Antibody substitutions against a Micromonospora noduli peptidase inhibitor

The starting design is an antibody Fv set against a short helix and neighbouring strands and loops of the target, a family I36 peptidase inhibitor from Micromonospora noduli.

Starting design: VH: EVQLVQSGAEVKKPGESLRISCKGSGYTFTDHYIEWVRQMPGKGLEWMGDIDTEQLVPTYSPSFQGHVTISADKSISTAYLQWSSLKASDTAMYYCARLGPPGKSRFDYWGQGTLVTVSS VL: DIVMTQTPLSLPVTPGEPASISCKSSQSLLRAKTGKNYLTWYLQKPGQSPQLLIYWASKRYSGVPDRFSGSGSGTDFTLKISRVEAEDVGVYYCQNHLHEPPTFGQGTKLEIK

Target: MFMVTPAQATTAYGCAYPGICYYQYHESWVGHDPDARYVDTYYQRLSSSAYDPNYVYNSRNDDGVLLYAAIDGGGSRTFCLFPNQYYRVTGETVYAMDIKDAPNCAY

A model of the two together, with the target as the first chain:
């Protein structure tokens, strides 16, 4: 029986497909034990268990996630975390997310 | 039994490159991070960074970011710490250690140490 | 970086007497999800690699004598040795495992006087 390729069924960093996983601590990251996991594909503010993470991982294969961050010292930015990529957060506070259809978050 | 065996002592000059190794045995290498710790002569322990031995992704202490490279070859159960250009201040004992099982973060097994001496 | 502060830095002890080492962290080491404090204690005997004594602030590692005990929560932690033996000499380190980087304390040198 042929199914989805093995590369699309990854569980890297303890983050089950198709979740976006948030790691508030070093222990969460190295223990592969996310503090929060999101699957819904709309804009949402992060819960208290996900807010201000140290790491974010996108387990999806074809969808990017827009991340909304407040920059230390002032200002803000929005950026795309591509499929199967992690992001180590420094110098900013990620507070919201939006899973997009395109891997580069264009749509 | 679980062992971490490090490469032998090194005497180098400033500006030279160096790679030291840490070979794990007696356990599944890819199940545990390998950690690197520096101890300068007469000083305490300093965490340098680690590596996810399954994903081959290193993380560095801010104090060491850009000064060393951490890598691993999982086919031979070996982690590496390397410098592209050594400085006299790199003179120290370097330990590797294994991170314990998930949820039980601790450095449960340590290598014997590699003494690196950098002098002109 | 999270700062781990140990006191005292030097601890001379008479054999058979108790010893106590304090470790304070600049941030809480309690992870609410697990209810654990991610604080470890190590001993580095003279000329040796460090060895694990205690993890989760109070859990003795396998093979560690029960005269060693750890306590504390949040930011304040203590390692106690109920009766110091000659083999206990060396430098004791606490380490944070919750926050990145997982920093060590400065060390406490325990000596027999």
């Amino acid at each position: 029986m042929f199914m989805v390729t093995p590369a699309q069924a990854t569980t890297a960093y303890g983050c089950a497909y198709p979740g976006i996983c948030y790691y508030q601590y070093h222990e969460s990251w190295v223990g592969h034990d996310p503090d929060a996991r999101y699957v819904d594909t709309y804009y949402q503010r992060l819960s208290s268990s996900a807010y201000d993470p140290n790491y974010v991982y996108n387990s999806r294969n074809d969808d990017g996630v827009l991340l909304y961050a407040a920059i230390d010292g002032g200002g803000s930015r929005t950026f795309c975390l591509f499929p199967n990529q992690y992001y180590r957060v420094t110098g900013e506070t990620v507070y919201a997310m939006d899973i997009k259809d395109a891997p580069n978050c264009a749509y | 039994e679980v062992q971490l065996v490090q490469s032998g002592a090194e005497v180098k000059k400033p500006g030279e490159s160096l790679r030291i190794s840490c070979k794990g045995s007696g356990y599944t290498f890819t199940d545990h991070y390998i950690e690197w710790v520096r101890q300068m002569p007469g000083k305490g322990l300093e965490w340098m960074g680690d590596i996810d031995t399954e994903q081959l992704v290193p993380t560095y202490s801010p104090s060491f970011q850009g000064h060393v490279t951490i890598s691993a070859d999982k086919s031979i159960s070996t982690a590496y710490l390397q410098w592209s250009s050594l400085k006299a201040s790199d003179t120290a004992m370097y330990y590797c250690a294994r991170l314990g099982p998930p949820g039980k973060s601790r450095f449960d097994y340590w290598g014997q140490g590699t003494l690196v001496t950098v002098s002109s | 970086d999270i700062v781990m502060t140990q006191t005292p830095l030097s601890l001379p002890v008479t054999p058979g007497e108790p010893a106590s080492i304090s470790c304070k962290s600049s941030q809480s080491l309690l992870r609410a999800k697990t209810g654990k404090n991610y604080l470890t204690w190590y001993l580095q005997k003279p000329g040796q690699s460090p060895q694990l004594l205690i993890y989760w602030a109070s859990k003795r590692y396998s093979g560690v004598p029960d005269r060693f005990s750890g306590s504390g929560s949040g930011t304040d932690f203590t390692l106690k040795i109920s009766r110091v033996e000659a083999e206990d000499v060396g430098v004791y380190y606490c380490q944070n495992h919750l926050h990145e980087p997982p920093t060590f304390g400065q060390g406490t040198k325990l000596e027999i006087k």

VL meets target Y25 to S28, D33 to D35, Y55 and R88, while VH reaches Y13, E27, V30, H32, Y86 and R88. Numbering is sequential along each chain, and binder residues are marked VH or VL. Every structure and every shift in binding is a computed prediction, unchecked by experiment. Each mutant is built on the template, the best design so far.

1. What do VH Y33->S, D52->L and L99->F do together with VL L98->R? Result: Predicted affinity decreases sharply, and no reliable binding mode emerges. In the template, these VH residues contact target V30 and H32, while VL L98 lies against target Y25. With several loops altered, no single substitution can be blamed.

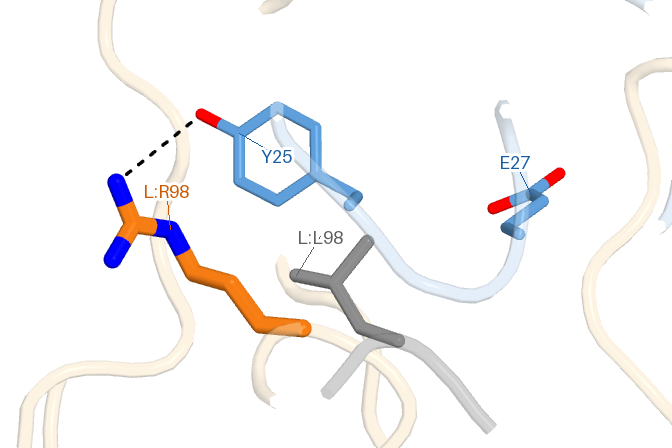
VL L98->R beside target Y25 and E27, with the old side chain gray, the new one orange and target residues blue. In every panel, a dashed line is a polar contact in that particular model; the text follows the consensus of the predictions, so the two can differ.

2. How does VH Y33->F in CDR-H1 fare with VH P102->S in CDR-H3? Result: The mutant comes out about level in the prediction and is not kept. Phenylalanine still covers target V30 but lacks the hydroxyl that bonded to H32. New hydrogen bonds, from serine to the target G31 backbone and from VH T59 to target Y55, may compensate.

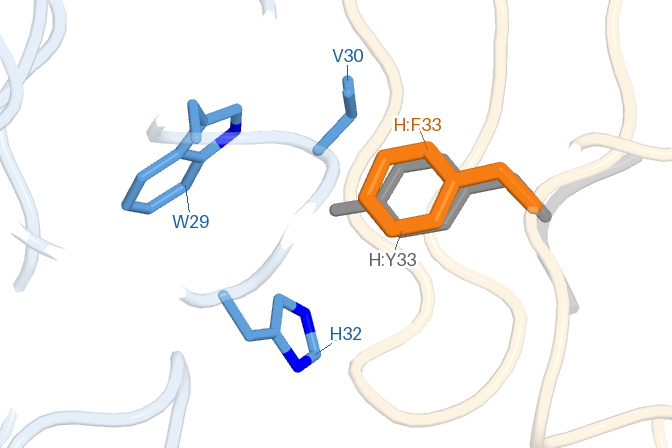
VH Y33->F near target W29, V30 and H32.

3. What follows from VL Y38->A in CDR-L1 and VL E100->N in CDR-L3? Result: The mutant falls far behind in the prediction and cannot be placed with confidence. The tyrosine rested on target E27, and the glutamate bonded to target Y55 and formed a salt bridge with R88. Losing the ring, the charge or both may be responsible.

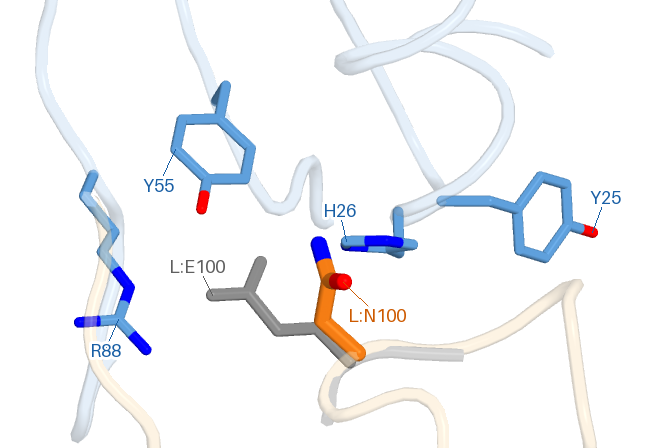
VL E100->N overlaid on the template's pose, near target H26, Y55 and R88.

4. What happens with VH Y33->L and P58->A? Result: Predicted affinity is essentially unchanged, so the template stays. Leucine keeps the contact with target V30 without bonding to H32, suggesting that this hydrogen bond is dispensable. VH position 58, in CDR-H2, makes no lasting contact either way.

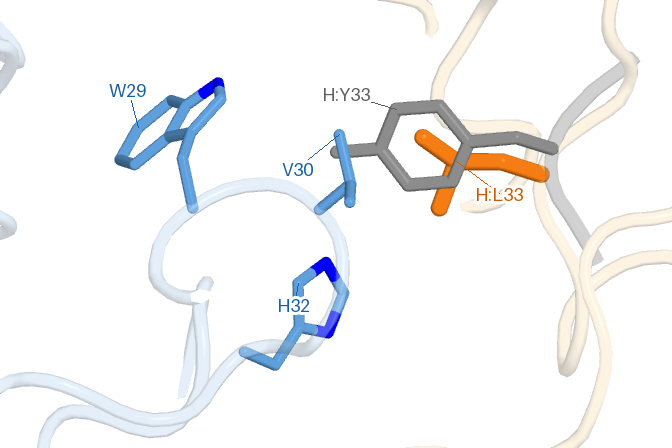
VH Y33->L near target W29, V30 and H32.

5. What about VH Y33->I, D52->N and S105->L with VL R31->K? Result: Predicted affinity decreases greatly, leaving the complex uncertain. Leucine cannot replace the serine's hydrogen bond to target E27. Lysine keeps the charge in CDR-L1 but may not reproduce arginine's bonds to target S28, D33 and D35.

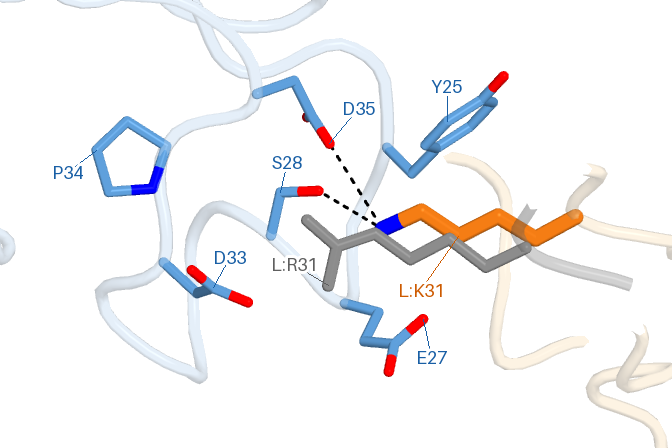
VL R31->K near target Y25, S28, D33 and D35.

6. How does VH P58->A fare with VH P102->K? Result: The mutant comes out ahead in the prediction and becomes the template. The CDR-H3 proline only grazed target G31, whereas the longer, flexible lysine lies against G31 and H32 at the helix's end. The alanine makes no stable contact, so lysine is a plausible contributor, though it is not tested alone.

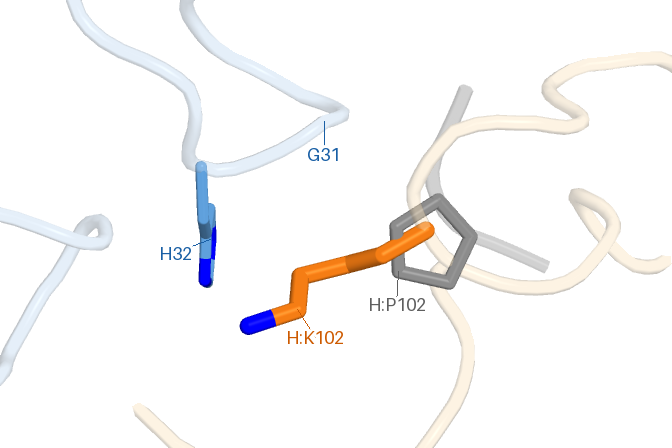
VH P102->K beside target G31 and H32.

7. What do VH S105->H in CDR-H3 and VL H99->V in CDR-L3 do? Result: The prediction puts this mutant far behind, without a dependable pose. Histidine may be too bulky where serine bonded to target E27, and valine may cover target Y25 less well than the ring it replaces.

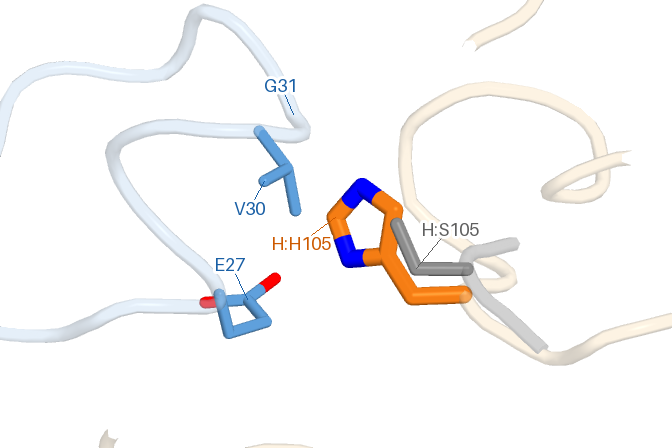
VH S105->H near target E27, V30 and G31.

8. What comes of VH D50->Y and Q55->I, both in CDR-H2? Result: Predicted affinity decreases. Tyrosine presses against target H26 and V30, which aspartate only brushed, but isoleucine loosens glutamine's contact with target Y13. VH D52, V57 and Y60 also lose their respective contacts with target H32, Y86 and R88, suggesting that the loop shifts.

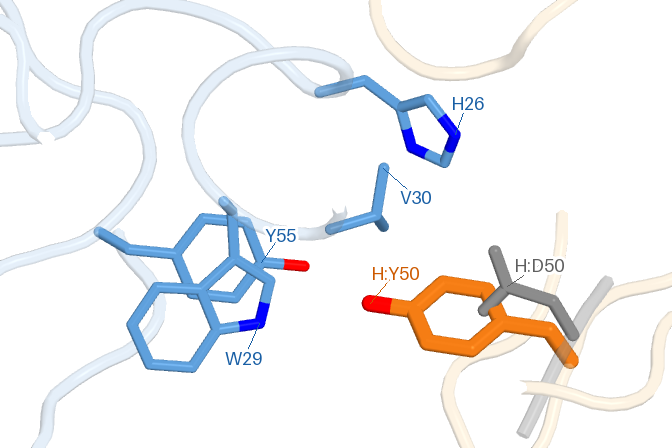
VH D50->Y among target H26, W29, V30 and Y55.

9. How about VH Y33->K with VL L98->F? Result: The mutant comes out far behind in the prediction, with no trustworthy placement. Lysine brings a charge toward the nonpolar target V30, and phenylalanine may disturb the backbone hydrogen bonds from VL L98 to target H26 and E27.

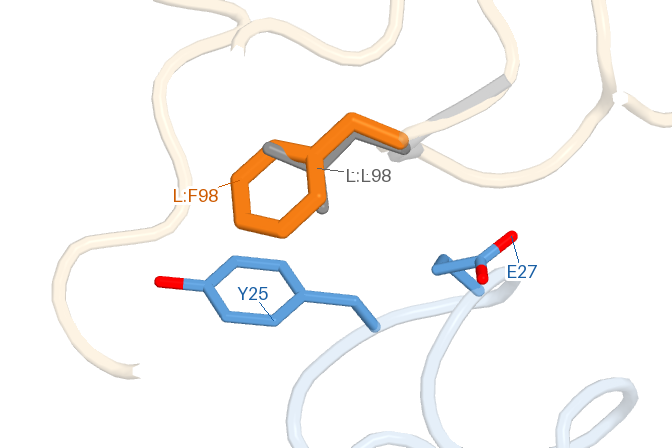
VL L98->F overlaid on the template's pose, beside target Y25 and E27.

10. What if VH Y33->V, L99->K and S105->I accompany VL L98->V? Result: There is a large decrease in predicted affinity, and the pose is unresolved. The shorter valines may reach target V30 and Y25 poorly, lysine puts charge near V30, and isoleucine has no hydroxyl for target E27.

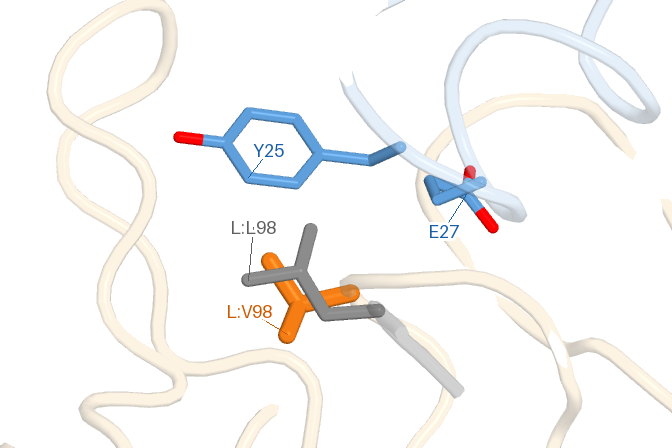
VL L98->V overlaid on the template's pose, beside target Y25 and E27.

11. Where do VH Y33->I and S105->L with VL R31->N and P102->L lead? Result: This mutant lands far behind in the prediction and finds no settled position. Neutral asparagine cannot keep arginine's salt bridges to target D33 and D35. The leucines replace residues that met target E27 and H26, so several losses may add up.

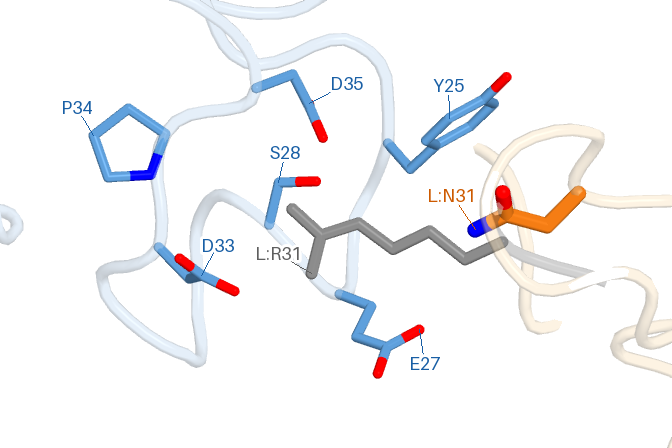
VL R31->N near target Y25, S28, D33 and D35.

12. What is the effect of VH V57->K, K102->G and S105->Y with VL P102->L? Result: Predicted affinity decreases steeply, and the new contacts cannot be read reliably. Glycine removes the side chain that covered target G31 and H32, while tyrosine may crowd target E27. Packing against target Y86 and H26 may suffer too.

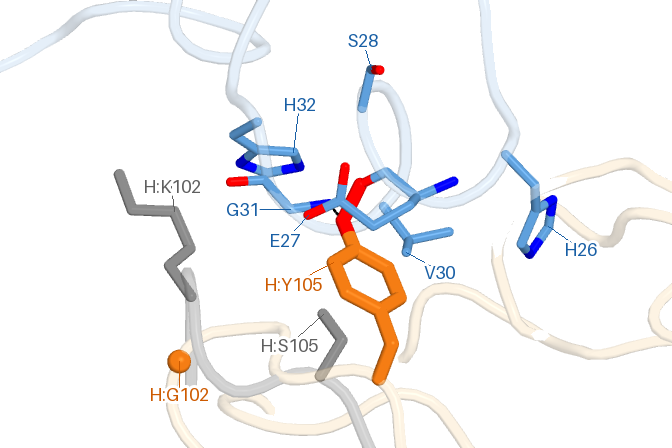
VH S105->Y and K102->G near target E27, V30, G31 and H32.

13. What do VH Y33->I, L56->G, V57->S and R106->Y do together? Result: Predicted affinity increases greatly, and all four substitutions enter the template. Isoleucine keeps the packing against target V30 while giving up H32. In CDR-H2, serine retains valine's contact with target Y86 and adds packing and a hydrogen bond to Y13, while VH Q55 now reaches target A12. VH positions 56 and 106 make no persistent contact before or after, though glycine may let its loop adjust. The gain cannot be assigned to one substitution.

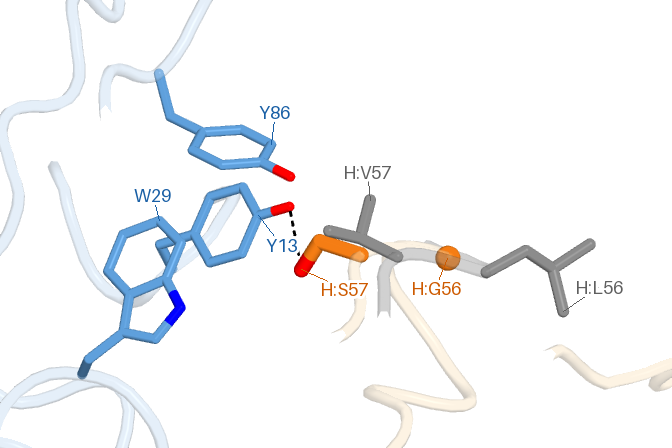
VH V57->S and L56->G near target Y13, W29 and Y86.

14. How do VH Q55->A and S57->L fare? Result: The mutant comes out behind in the prediction. Alanine only skims target Y13, where glutamine lay against both A12 and Y13. Leucine still meets target Y86 but loses serine's contacts with Y13, and VH K102 slips off target V30. A looser hold on target Y13 is a likely cause.

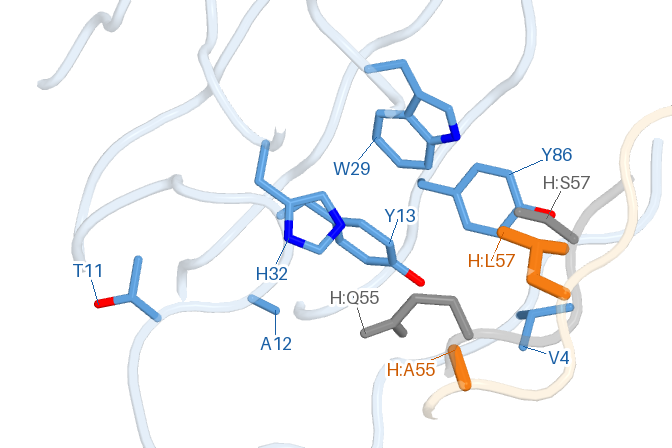
VH S57->L and Q55->A near target A12, Y13 and Y86.

15. What happens with VH K102->P and S105->K? Result: Predicted affinity decreases sharply, with no credible pose. Proline removes the side chain that spanned target V30 to H32, but earlier designs docked with proline there. Suspicion therefore falls more on the new lysine, which may be too long to fit beside target E27 despite its complementary charge.

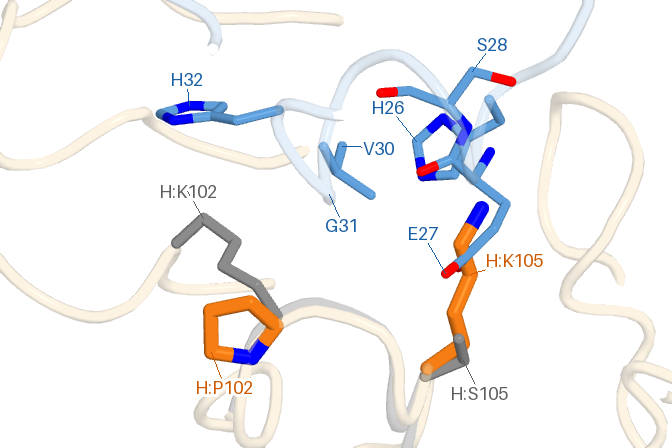
VH K102->P and S105->K overlaid on the template's pose, near target E27, V30, G31 and H32.

The best design overall is mutant 13, far ahead of the start in the prediction. It carries VH Y33->I, L56->G, V57->S, P58->A, P102->K and R106->Y, with VL unchanged.

Final design: VH: EVQLVQSGAEVKKPGESLRISCKGSGYTFTDHIIEWVRQMPGKGLEWMGDIDTEQGSATYSPSFQGHVTISADKSISTAYLQWSSLKASDTAMYYCARLGPKGKSYFDYWGQGTLVTVSS VL: DIVMTQTPLSLPVTPGEPASISCKSSQSLLRAKTGKNYLTWYLQKPGQSPQLLIYWASKRYSGVPDRFSGSGSGTDFTLKISRVEAEDVGVYYCQNHLHEPPTFGQGTKLEIK

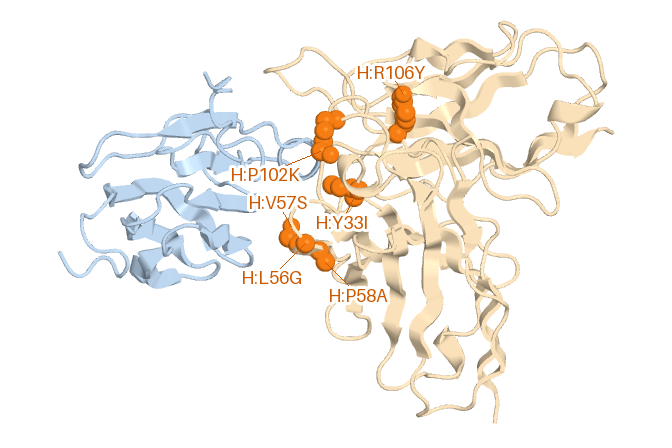
The final complex, with the target pale blue, the binder pale orange and side chains that differ from the start as orange spheres.

What does this target want from a binder? Along its helix, the predictions favor nonpolar side chains at VH 33 and 99 against target V30, lysine at VH 102, and a small hydrogen-bonding serine at VH 105 for target E27. Nearby, they favor polar partners: VH D52 for target H32, and VH Q55 and S57 for target Y13. They also favor keeping VL R31 and K33 positive beside the acidic patch at target D33 and D35, VL E100 negative beside target R88, and VL Y38, L98, H99 and P102 fitted against target Y25 to E27.

The predictions argue against enlarging VH S105, placing lysine at VH 33 or 99, adding bulk at VH 50, or replacing the VL contact residues tried here. Each of these appears only alongside other substitutions, so the cautions are inferences from combinations.